The target is a DUF3304 domain-containing protein from Gammaproteobacteria.

Target sequence: LIQERHGGASIVVHSVIDRPISYVYVNGNMGGNTFAFDGLNSGGSSAGPYRIEGDTVKIEWELDMTEEQEKSGFQFEKHTITLPMPKREKGQDNFYVLFLPDNQVMVRWVGWGIPGMKDVIDTYRTEK

Starting minibinder sequence: MIVLHQDDDVTLYFEPQEVEGPDGSYAPRYAYVVIDRATGEVASLGAQSDVSEEAARERARRAAAPARRRVRNARR

Co-folded model of the target and the binder:
């Protein structure tokens, strides 16, 4: 029996939230982090390779503070969400995680050389 | 492996790498890891592609700051 095989996967983290994300975990695997979204740069830090499998995926993240926020007494903010695992196609070795306002998260399998989630990220950019 | 930053709370390691893509070609990748000095545990990690080494070093330093704050706050 021949089954579709997938190699290891990189977690790629993007955010359009105006706060830094100090860590990201995907099914318990440590991902990258992001800076606060500035209207242009959504991040794209990666970590891997990992095996990311199952019918669902658990995303854990912590919103951090900027230096200015630290001086004003802001606190860390932790979140978790469990989402359906998106369909992974052959050659899609990047698991994109996009953090959105109101503690929403989008996930998508993306192949190499493809500007993953650009369609969504562009709706938040200040230039088009 | 290079130590980009070390203080009482964390050590930031940086490693230029070459990674084979799905088409067999190789490209530079710049990995970093932040280690909690008190526990030896990984506080943060990540990597950058499609950027210069200098830019990747600067981004790694910036990425270490939230990890350092978390490590410091956990000790209180």
């Amino acid at each position: 029996l021949i089954q579709e095989r997938h190699g290891g996967a990189s977690i790629v983290v993007h955010s359009v939230i105006d706060r830094p994300i100090s860590y990201v975990y995907v099914n318990g695997n440590m991902g990258g982090n992001t800076f606060a979204f500035d209207g242009l740069n959504s991040g794209g830090s990666s970590a891997g390779p990992y095996r990311i499998e199952g019918d669902t995926v658990k995303i854990e993240w912590e919103l951090d503070m900027t230096e200015e926020q630290e001086k004003s007494g802001f606190q860390f903010e932790k979140h978790t969400i469990t989402l359906p695992m998106p369909k992974r196609e052959k050659g899609q070795d990047n698991f994109y995680v996009l953090f959105l306002p109101d503690n929403q998260v989008m996930v998508r399998w993306v192949g190499w050389g493809i500007p993953g989630m650009k369609d969504v990220i562009d709706t938040y950019r200040t230039e088009k | 492996m290079i130590v980009l930053h070390q203080d009482d709370d964390v050590t930031l390691y940086f490693e230029p790498q070459e990674v084979e893509g799905p088409d067999g070609s190789y490209a530079p990748r710049y990995a970093y890891v932040v280690i909690d000095r008190a526990t030896g545990e990984v506080a943060s990690l990540g990597a950058q592609s499609d950027v210069s080494e200098e830019a990747a070093r600067e981004r790694a330093r910036r990425a270490a700051a939230p990890a350092r704050r978390r490590v410091r706050n956990a000790r209180r």

All structures and outcomes here are computed predictions, not experimental measurements.

Q: Is the binder predicted to bind worse after Gly46Ala/Gln48Glu than the starting design does?

A: Yes, it is predicted to bind worse, so the start remains the running best. On the binder's fourth strand, Gly46 grazes target Ser45 and Ser46, and Gln48 grazes target Ser45. The variant has no reliable modelled placement. The added methyl group may crowd the strand, or the new charge may be unwelcome, but the trial cannot separate the two.

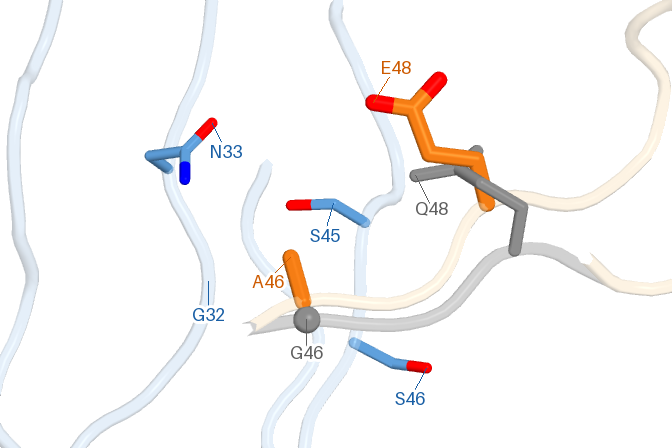
Gly46Ala/Gln48Glu is shown near target Gly32, Asn33, Ser45 and Ser46, with old side chains gray, new ones orange and target residues blue. Here and below, any dashes link polar atoms that lie close in one sampled model; only those that persist from model to model count as bonds in the text.

Q: Where does the Arg70Leu variant land relative to the running best?

A: Below it in predicted binding. Arg70, on the binder's helix, rests against target Tyr23, and with leucine the docking becomes uncertain. Arginine's long chain and flat, charged tip may suit an aromatic neighbour better than a short, branched hydrocarbon does.

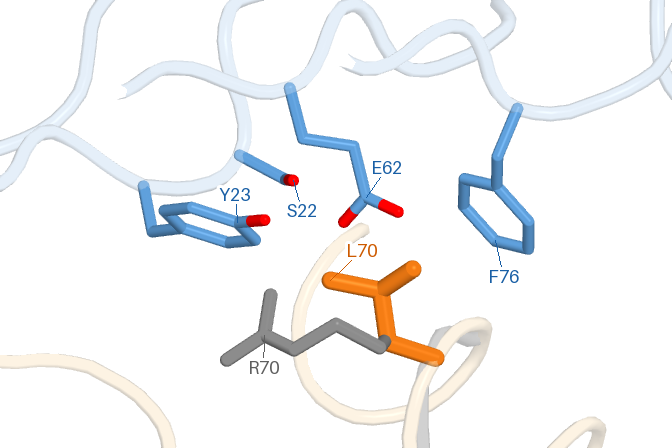
Arg70Leu is overlaid on the earlier pose beside target Ser22, Tyr23, Glu62 and Phe76.

Q: Would Arg59Asp/Arg69Leu be a step backward for this binder?

A: Yes, computed binding worsens. Binder Arg59 lies against target Phe35 and hydrogen-bonds to the backbone of target Gly43, while binder Arg69 forms a salt bridge with target Asp64. No dependable complex emerges after the swaps. Aspartate cannot donate that hydrogen bond and leucine cannot pair with an acid, so either could be responsible.

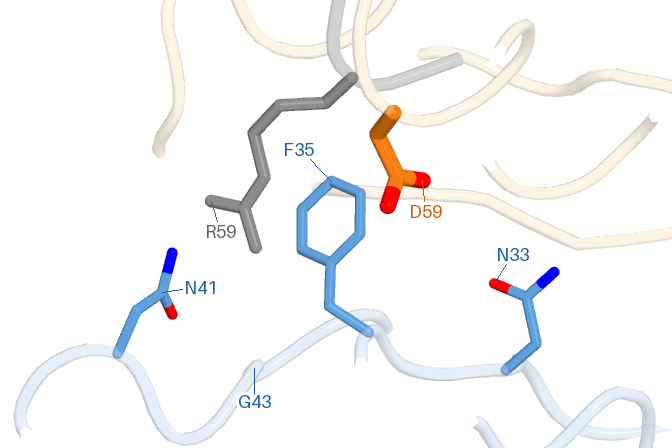
Arg59Asp is shown with target Asn33, Phe35, Asn41 and Gly43.

Q: Consider Arg29Gln/Tyr32Ser/Arg62Trp. Does it raise, lower, or preserve predicted binding?

A: It lowers predicted binding. In the running best, binder Arg29 skims target Ser46, binder Tyr32 hydrogen-bonds to target Asn33, and binder Arg62 leans on target Phe35. Serine may be too short to keep the hydrogen bond, or tryptophan too bulky, but the variant's position is too uncertain to tell.

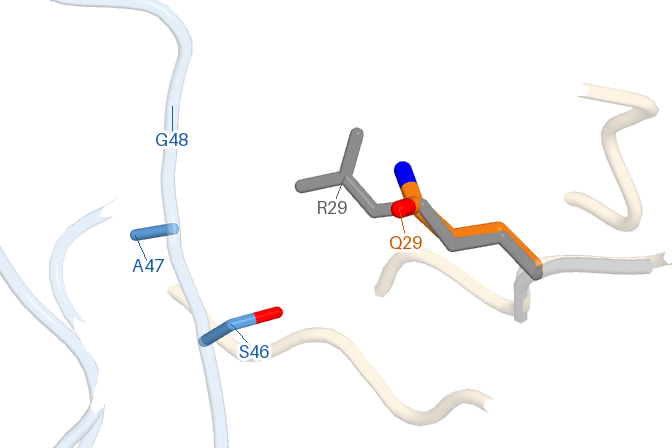
Arg29Gln is overlaid on the earlier pose near target Ser46, Ala47 and Gly48.

Q: Does the Arg69Glu variant gain or lose predicted affinity for the target?

A: It is expected to lose affinity. The swap puts a negative charge where binder Arg69 pairs with target Asp64, and no convincing bound arrangement remains. Losing the salt bridge and setting one acid beside another is the likely cost.

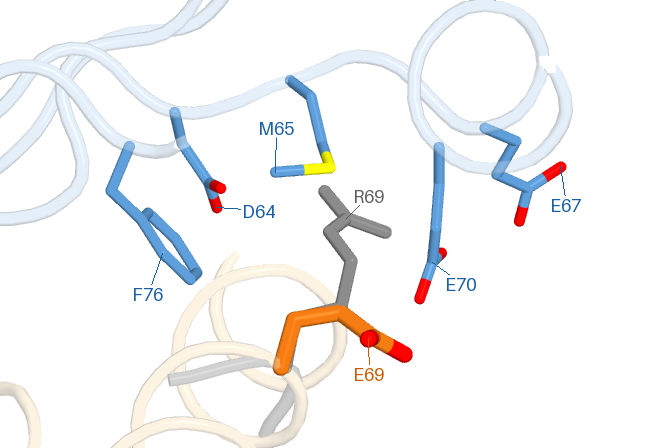
Arg69Glu is overlaid on the earlier pose near target Asp64, Glu67 and Glu70.

Q: Does Leu45Phe enhance modelled binding to the target?

A: No, it reduces modelled binding. Leu45, on the binder's fourth strand, nestles against target Met30 and Ala47, whereas the variant cannot be placed with confidence. Both side chains are hydrophobic, which suggests that the ring's size or shape is the difficulty.

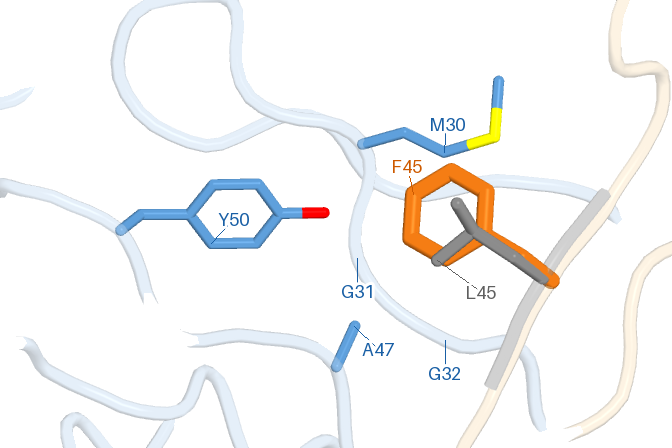
Leu45Phe is overlaid on the earlier pose beside target Met30, Ala47 and Tyr50.

Q: Is the binder expected to bind worse after Arg29Ala/Arg69His than the running best does?

A: Yes, it is expected to bind worse, and the start is still the running best. Binder Arg29 has only a glancing contact with target Ser46, while binder Arg69 bridges to target Asp64. The variant's contacts are unresolved. Histidine is shorter and mostly uncharged, so a lost salt bridge is plausible, though the alanine may contribute too.

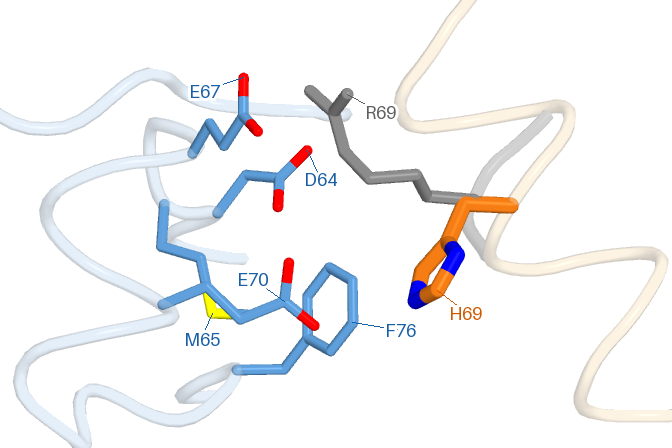
Arg69His is shown with target Asp64, Met65, Glu67, Glu70 and Phe76.

Q: Where does Arg59Lys/Pro66Leu/Asn73Arg land relative to the running best?

A: Far above it in predicted binding, and all three helix swaps carry forward. Binder Lys59 keeps arginine's contacts with target Phe35 and Gly43. Binder Leu66 touches target Ser22 and Asp64, as proline does, and also reaches target Pro20 and Asn33. Binder Arg73 retains the contact with target Phe76 and adds a salt bridge to target Glu62.

Leucine may both cover more surface and steady the helix, since proline lacks the backbone hydrogen that helical bonding uses. The new charge pair may help too, and no single swap can claim the gain.

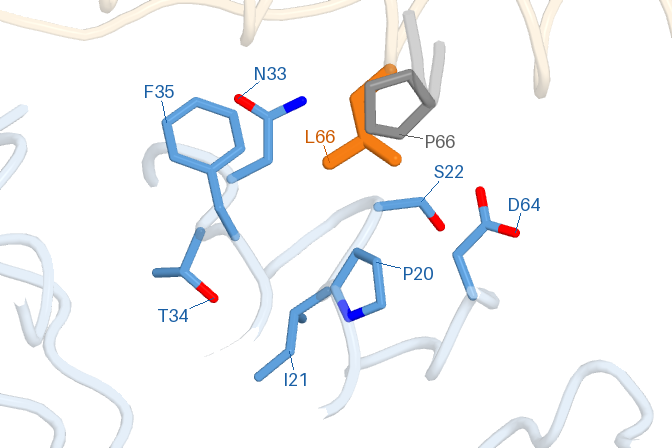
Pro66Leu is shown with target Pro20, Ser22, Asn33, Phe35 and Asp64.

Q: Would Gln48Gly be a step backward for this binder?

A: Yes, predicted binding worsens sharply. In the running best, binder Gln48 sits against target Ser45 and hydrogen-bonds to it. With glycine, no trustworthy docking is found. Removing the side chain forfeits those contacts and may also loosen the binder's strand.

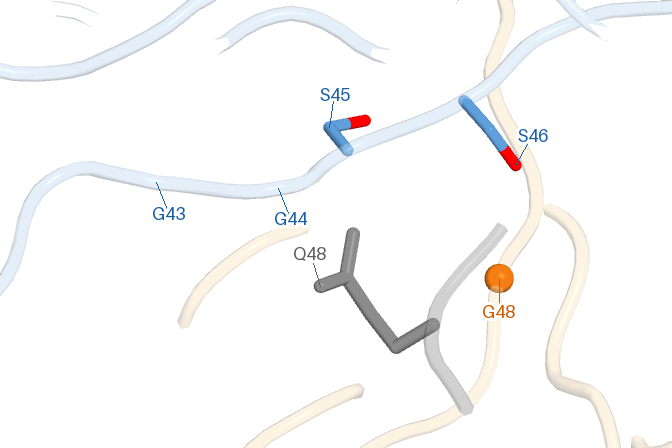
Gln48Gly is shown with target Gly43, Gly44, Ser45 and Ser46.

Q: Consider Gly21Leu/Ala47Met. Does it raise, lower, or preserve computed binding?

A: It raises computed binding, and both swaps join the running best. On the binder's second strand, Leu21 settles against target Trp112, which glycine only brushes. On its fourth, Met47 keeps the backbone-to-backbone hydrogen bond with target Ser46 and adds packing against target Ser46 and Ala47. The added nonpolar contact probably outweighs a lost hydrogen bond between the backbone of binder Ala63 and target Asn33, though each swap's share is unknown.

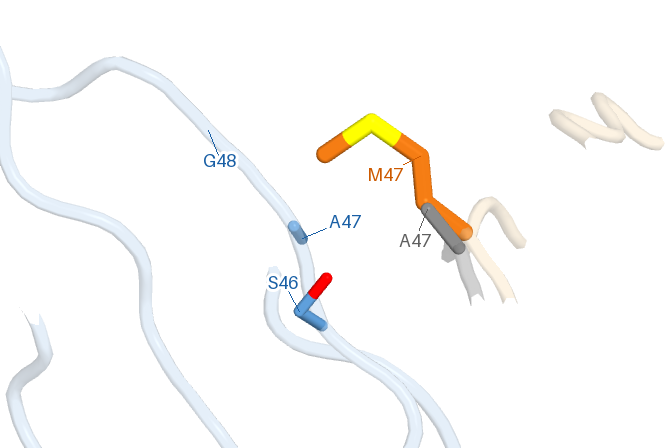
Binder Ala47Met is shown with target Ser46, Ala47 and Gly48.

Q: Does the Met47Ala/Val71Ile variant gain or lose predicted affinity?

A: It loses a great deal of predicted affinity. Binder Ala47 keeps the backbone pairing with target Ser46 but gives up methionine's packing. Binder position 71, on the helix, makes no consistent target contact with either side chain, and a new hydrogen bond from binder Ser44 to target Asn33 does not rescue the variant. Lost packing is the visible suspect, but isoleucine could also disturb the binder's own fold.

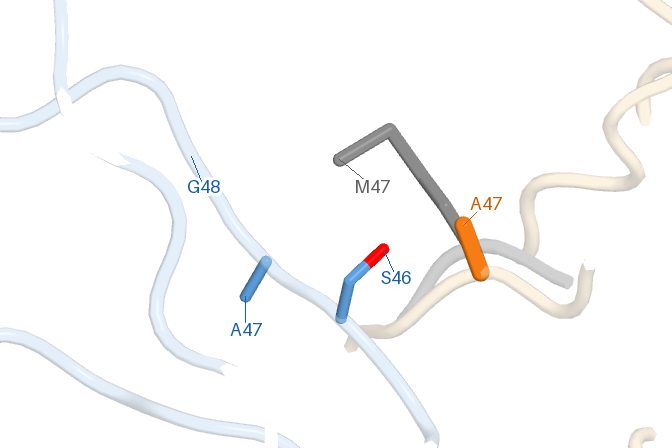
Binder Met47Ala is shown with target Ser46, Ala47 and Gly48.

Q: Does Lys59Arg enhance modelled binding to the target?

A: Yes, it enhances modelled binding and is kept. Binder Lys59 by now only skims target Phe35 and Gly43. Arginine lies against that phenylalanine and hydrogen-bonds to target Asn33 and Ser45, as well as to the backbone of target Asn33 and Gly43, although binder Leu45 loses touch with target Ala47. Arginine's broad tip can donate hydrogen bonds in several directions, which may explain its advantage. This also suggests that the earlier triple swap owes its gain to something other than lysine.

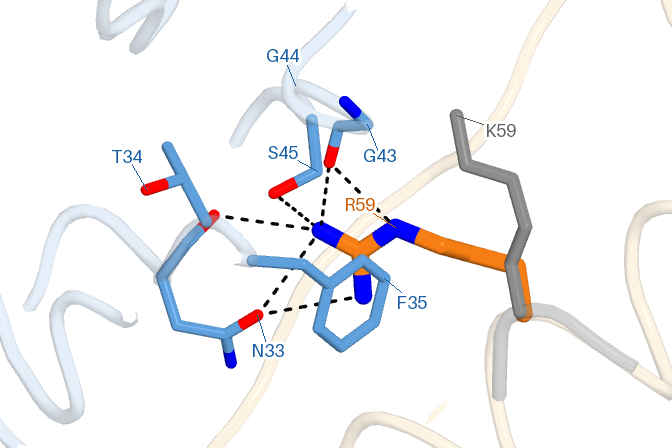
Lys59Arg is shown with target Asn33, Phe35, Gly43 and Ser45.

Q: Is the binder predicted to bind worse after Gly46Glu than the running best does?

A: Yes, it is predicted to bind far worse. Binder Gly46 makes only faint contact with target Ser46, yet glutamate leaves the complex without a credible arrangement. Glycine's lack of a side chain may let the two backbones approach closely, a reading that also fits the trial containing Gly46Ala.

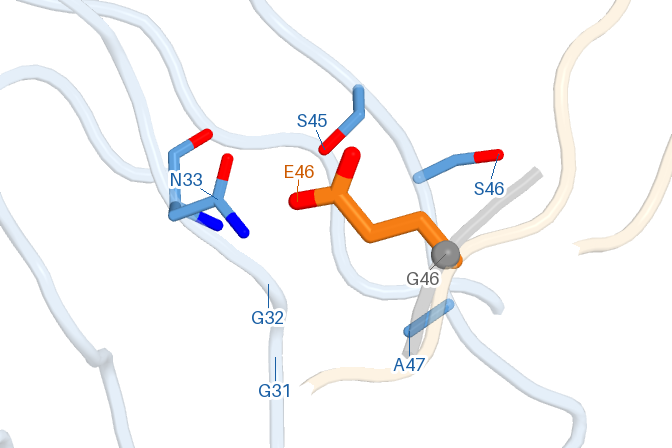
Gly46Glu is overlaid on the earlier pose near target Gly32, Asn33, Ser45 and Ser46.

Q: Where does Tyr32Asn/Gln48Glu/Arg69Tyr land relative to the running best?

A: Far below it in computed binding. Beforehand, binder Tyr32 hydrogen-bonds to target Asn33, binder Gln48 grazes target Gly44 and Ser45, and binder Arg69 forms salt bridges with target Asp64 and Glu70. Afterward, the binder's placement is uncertain. Tyrosine cannot replace the positive charge, which may matter, but any of the swaps could contribute.

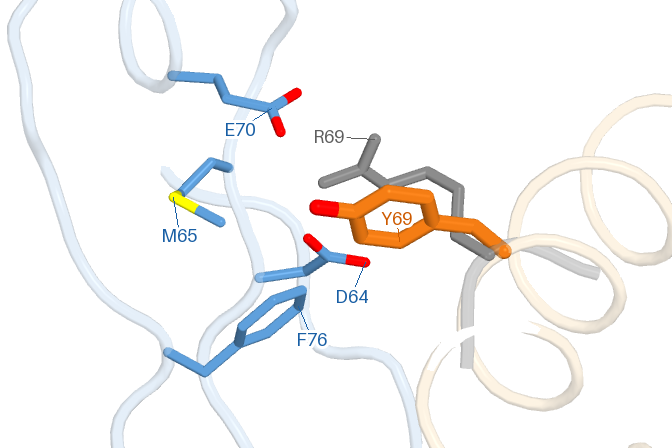
Arg69Tyr is overlaid on the earlier pose near target Asp64, Met65, Glu70 and Phe76.

Q: Would Arg73Thr be a step backward for this binder?

A: Yes, predicted binding falls steeply. Both side chains touch target Phe76, so the local contacts do not explain the drop. Elsewhere, binder Arg59 loses its hydrogen bond to the backbone of target Gly43, while binder Leu45 and Arg70 gain contacts with target Ala47 and Ser22, respectively. Threonine is a poorer helix former and lacks a charge to attract target Glu62. Either could matter, although that salt bridge is absent from the running best's model at this stage.

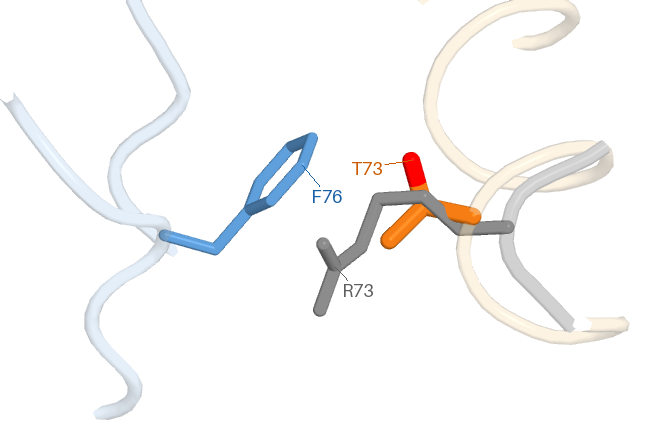
Arg73Thr is shown beside target Phe76.

Q: Consider Val42Phe. Does it raise, lower, or preserve predicted binding?

A: It raises predicted binding and carries forward. This binder loop position touches target Met30 before and after, but an aromatic ring plausibly offers methionine's sulfur-bearing chain a broader surface. Other contacts shift too. Binder Leu45 regains target Ala47, and the backbones of binder Met47 and Ala63 hydrogen-bond to target Ser45 and Asn33, respectively. Binder Arg59 loses its bonds to the target's backbone.

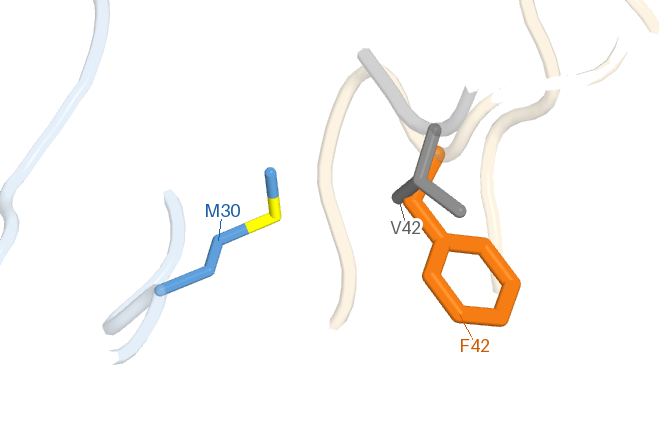
Val42Phe is shown beside target Met30.

Q: Does the Ser44Thr/Leu45Phe/Arg62Glu variant gain or lose predicted affinity?

A: It is expected to lose affinity heavily, so the running best stands. Each swapped position keeps its partners: binder Thr44 hydrogen-bonds to target Asn33, binder Phe45 meets target Met30 and Ala47, and binder Glu62 touches target Phe35. However, binder Asp23 parts from target Trp112, binder Phe42 parts from target Met30, and the backbone of binder Met47 loses its bond to target Ser45. Binder Tyr32 gains a hydrogen bond to target Asn33. A ring at binder position 45 may displace its neighbours, consistent with Leu45Phe alone, but the other swaps may share the blame.

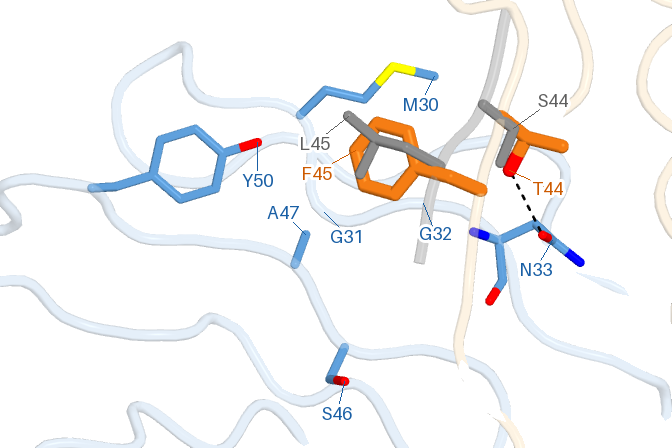
Leu45Phe and Ser44Thr are shown with target Met30, Asn33, Ala47 and Tyr50.

The best design overall differs from the start by Gly21Leu/Val42Phe/Ala47Met/Pro66Leu/Asn73Arg. It is predicted to bind far better than the start, and its interface is modelled with confidence.

Final sequence: MIVLHQDDDVTLYFEPQEVELPDGSYAPRYAYVVIDRATGEFASLGMQSDVSEEAARERARRAAALARRRVRRARR

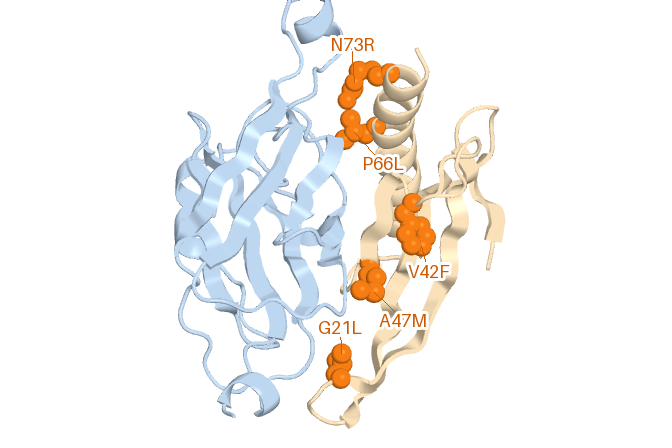
The whole final complex is shown with the target pale blue, the binder pale orange and side chains that differ from the start as orange spheres.

Against this target, the predictions favor a binder whose fourth strand hydrogen-bonds to the backbone of target Ser46, with well-fitted nonpolar side chains nearby. Binder Met47 covers target Ser46 through Gly48, while binder Leu45 and Phe42 share target Met30. Glycine is preferred at binder position 46 and glutamine at 48, and binder Ser44 supplies a hydrogen bond to target Asn33. Binder Leu21, Pro22 and Asp23 gather against target Trp112.

Along the binder's helix, the predictions favor leucine at 66, against target Pro20, Ser22, Asn33, Phe35 and Asp64, with arginines on either side. Binder Arg59, Arg62, Arg70 and Arg73 rest on the target's aromatic Phe35, Tyr23 and Phe76. Binder Arg69 pairs with target Asp64 and Glu70, and binder Arg73 with target Glu62.

Single swaps in the binder argue against phenylalanine at 45, glutamate at 46 or 69, glycine at 48, lysine at 59, leucine at 70 and threonine at 73. The preferences at binder positions 21, 47, 62 and 66 rest on combined swaps and are less certain. Overall, the predictions favor adding nonpolar bulk where there is room, leaving the strand's glycine in place, and keeping arginines opposite the target's rings and acids.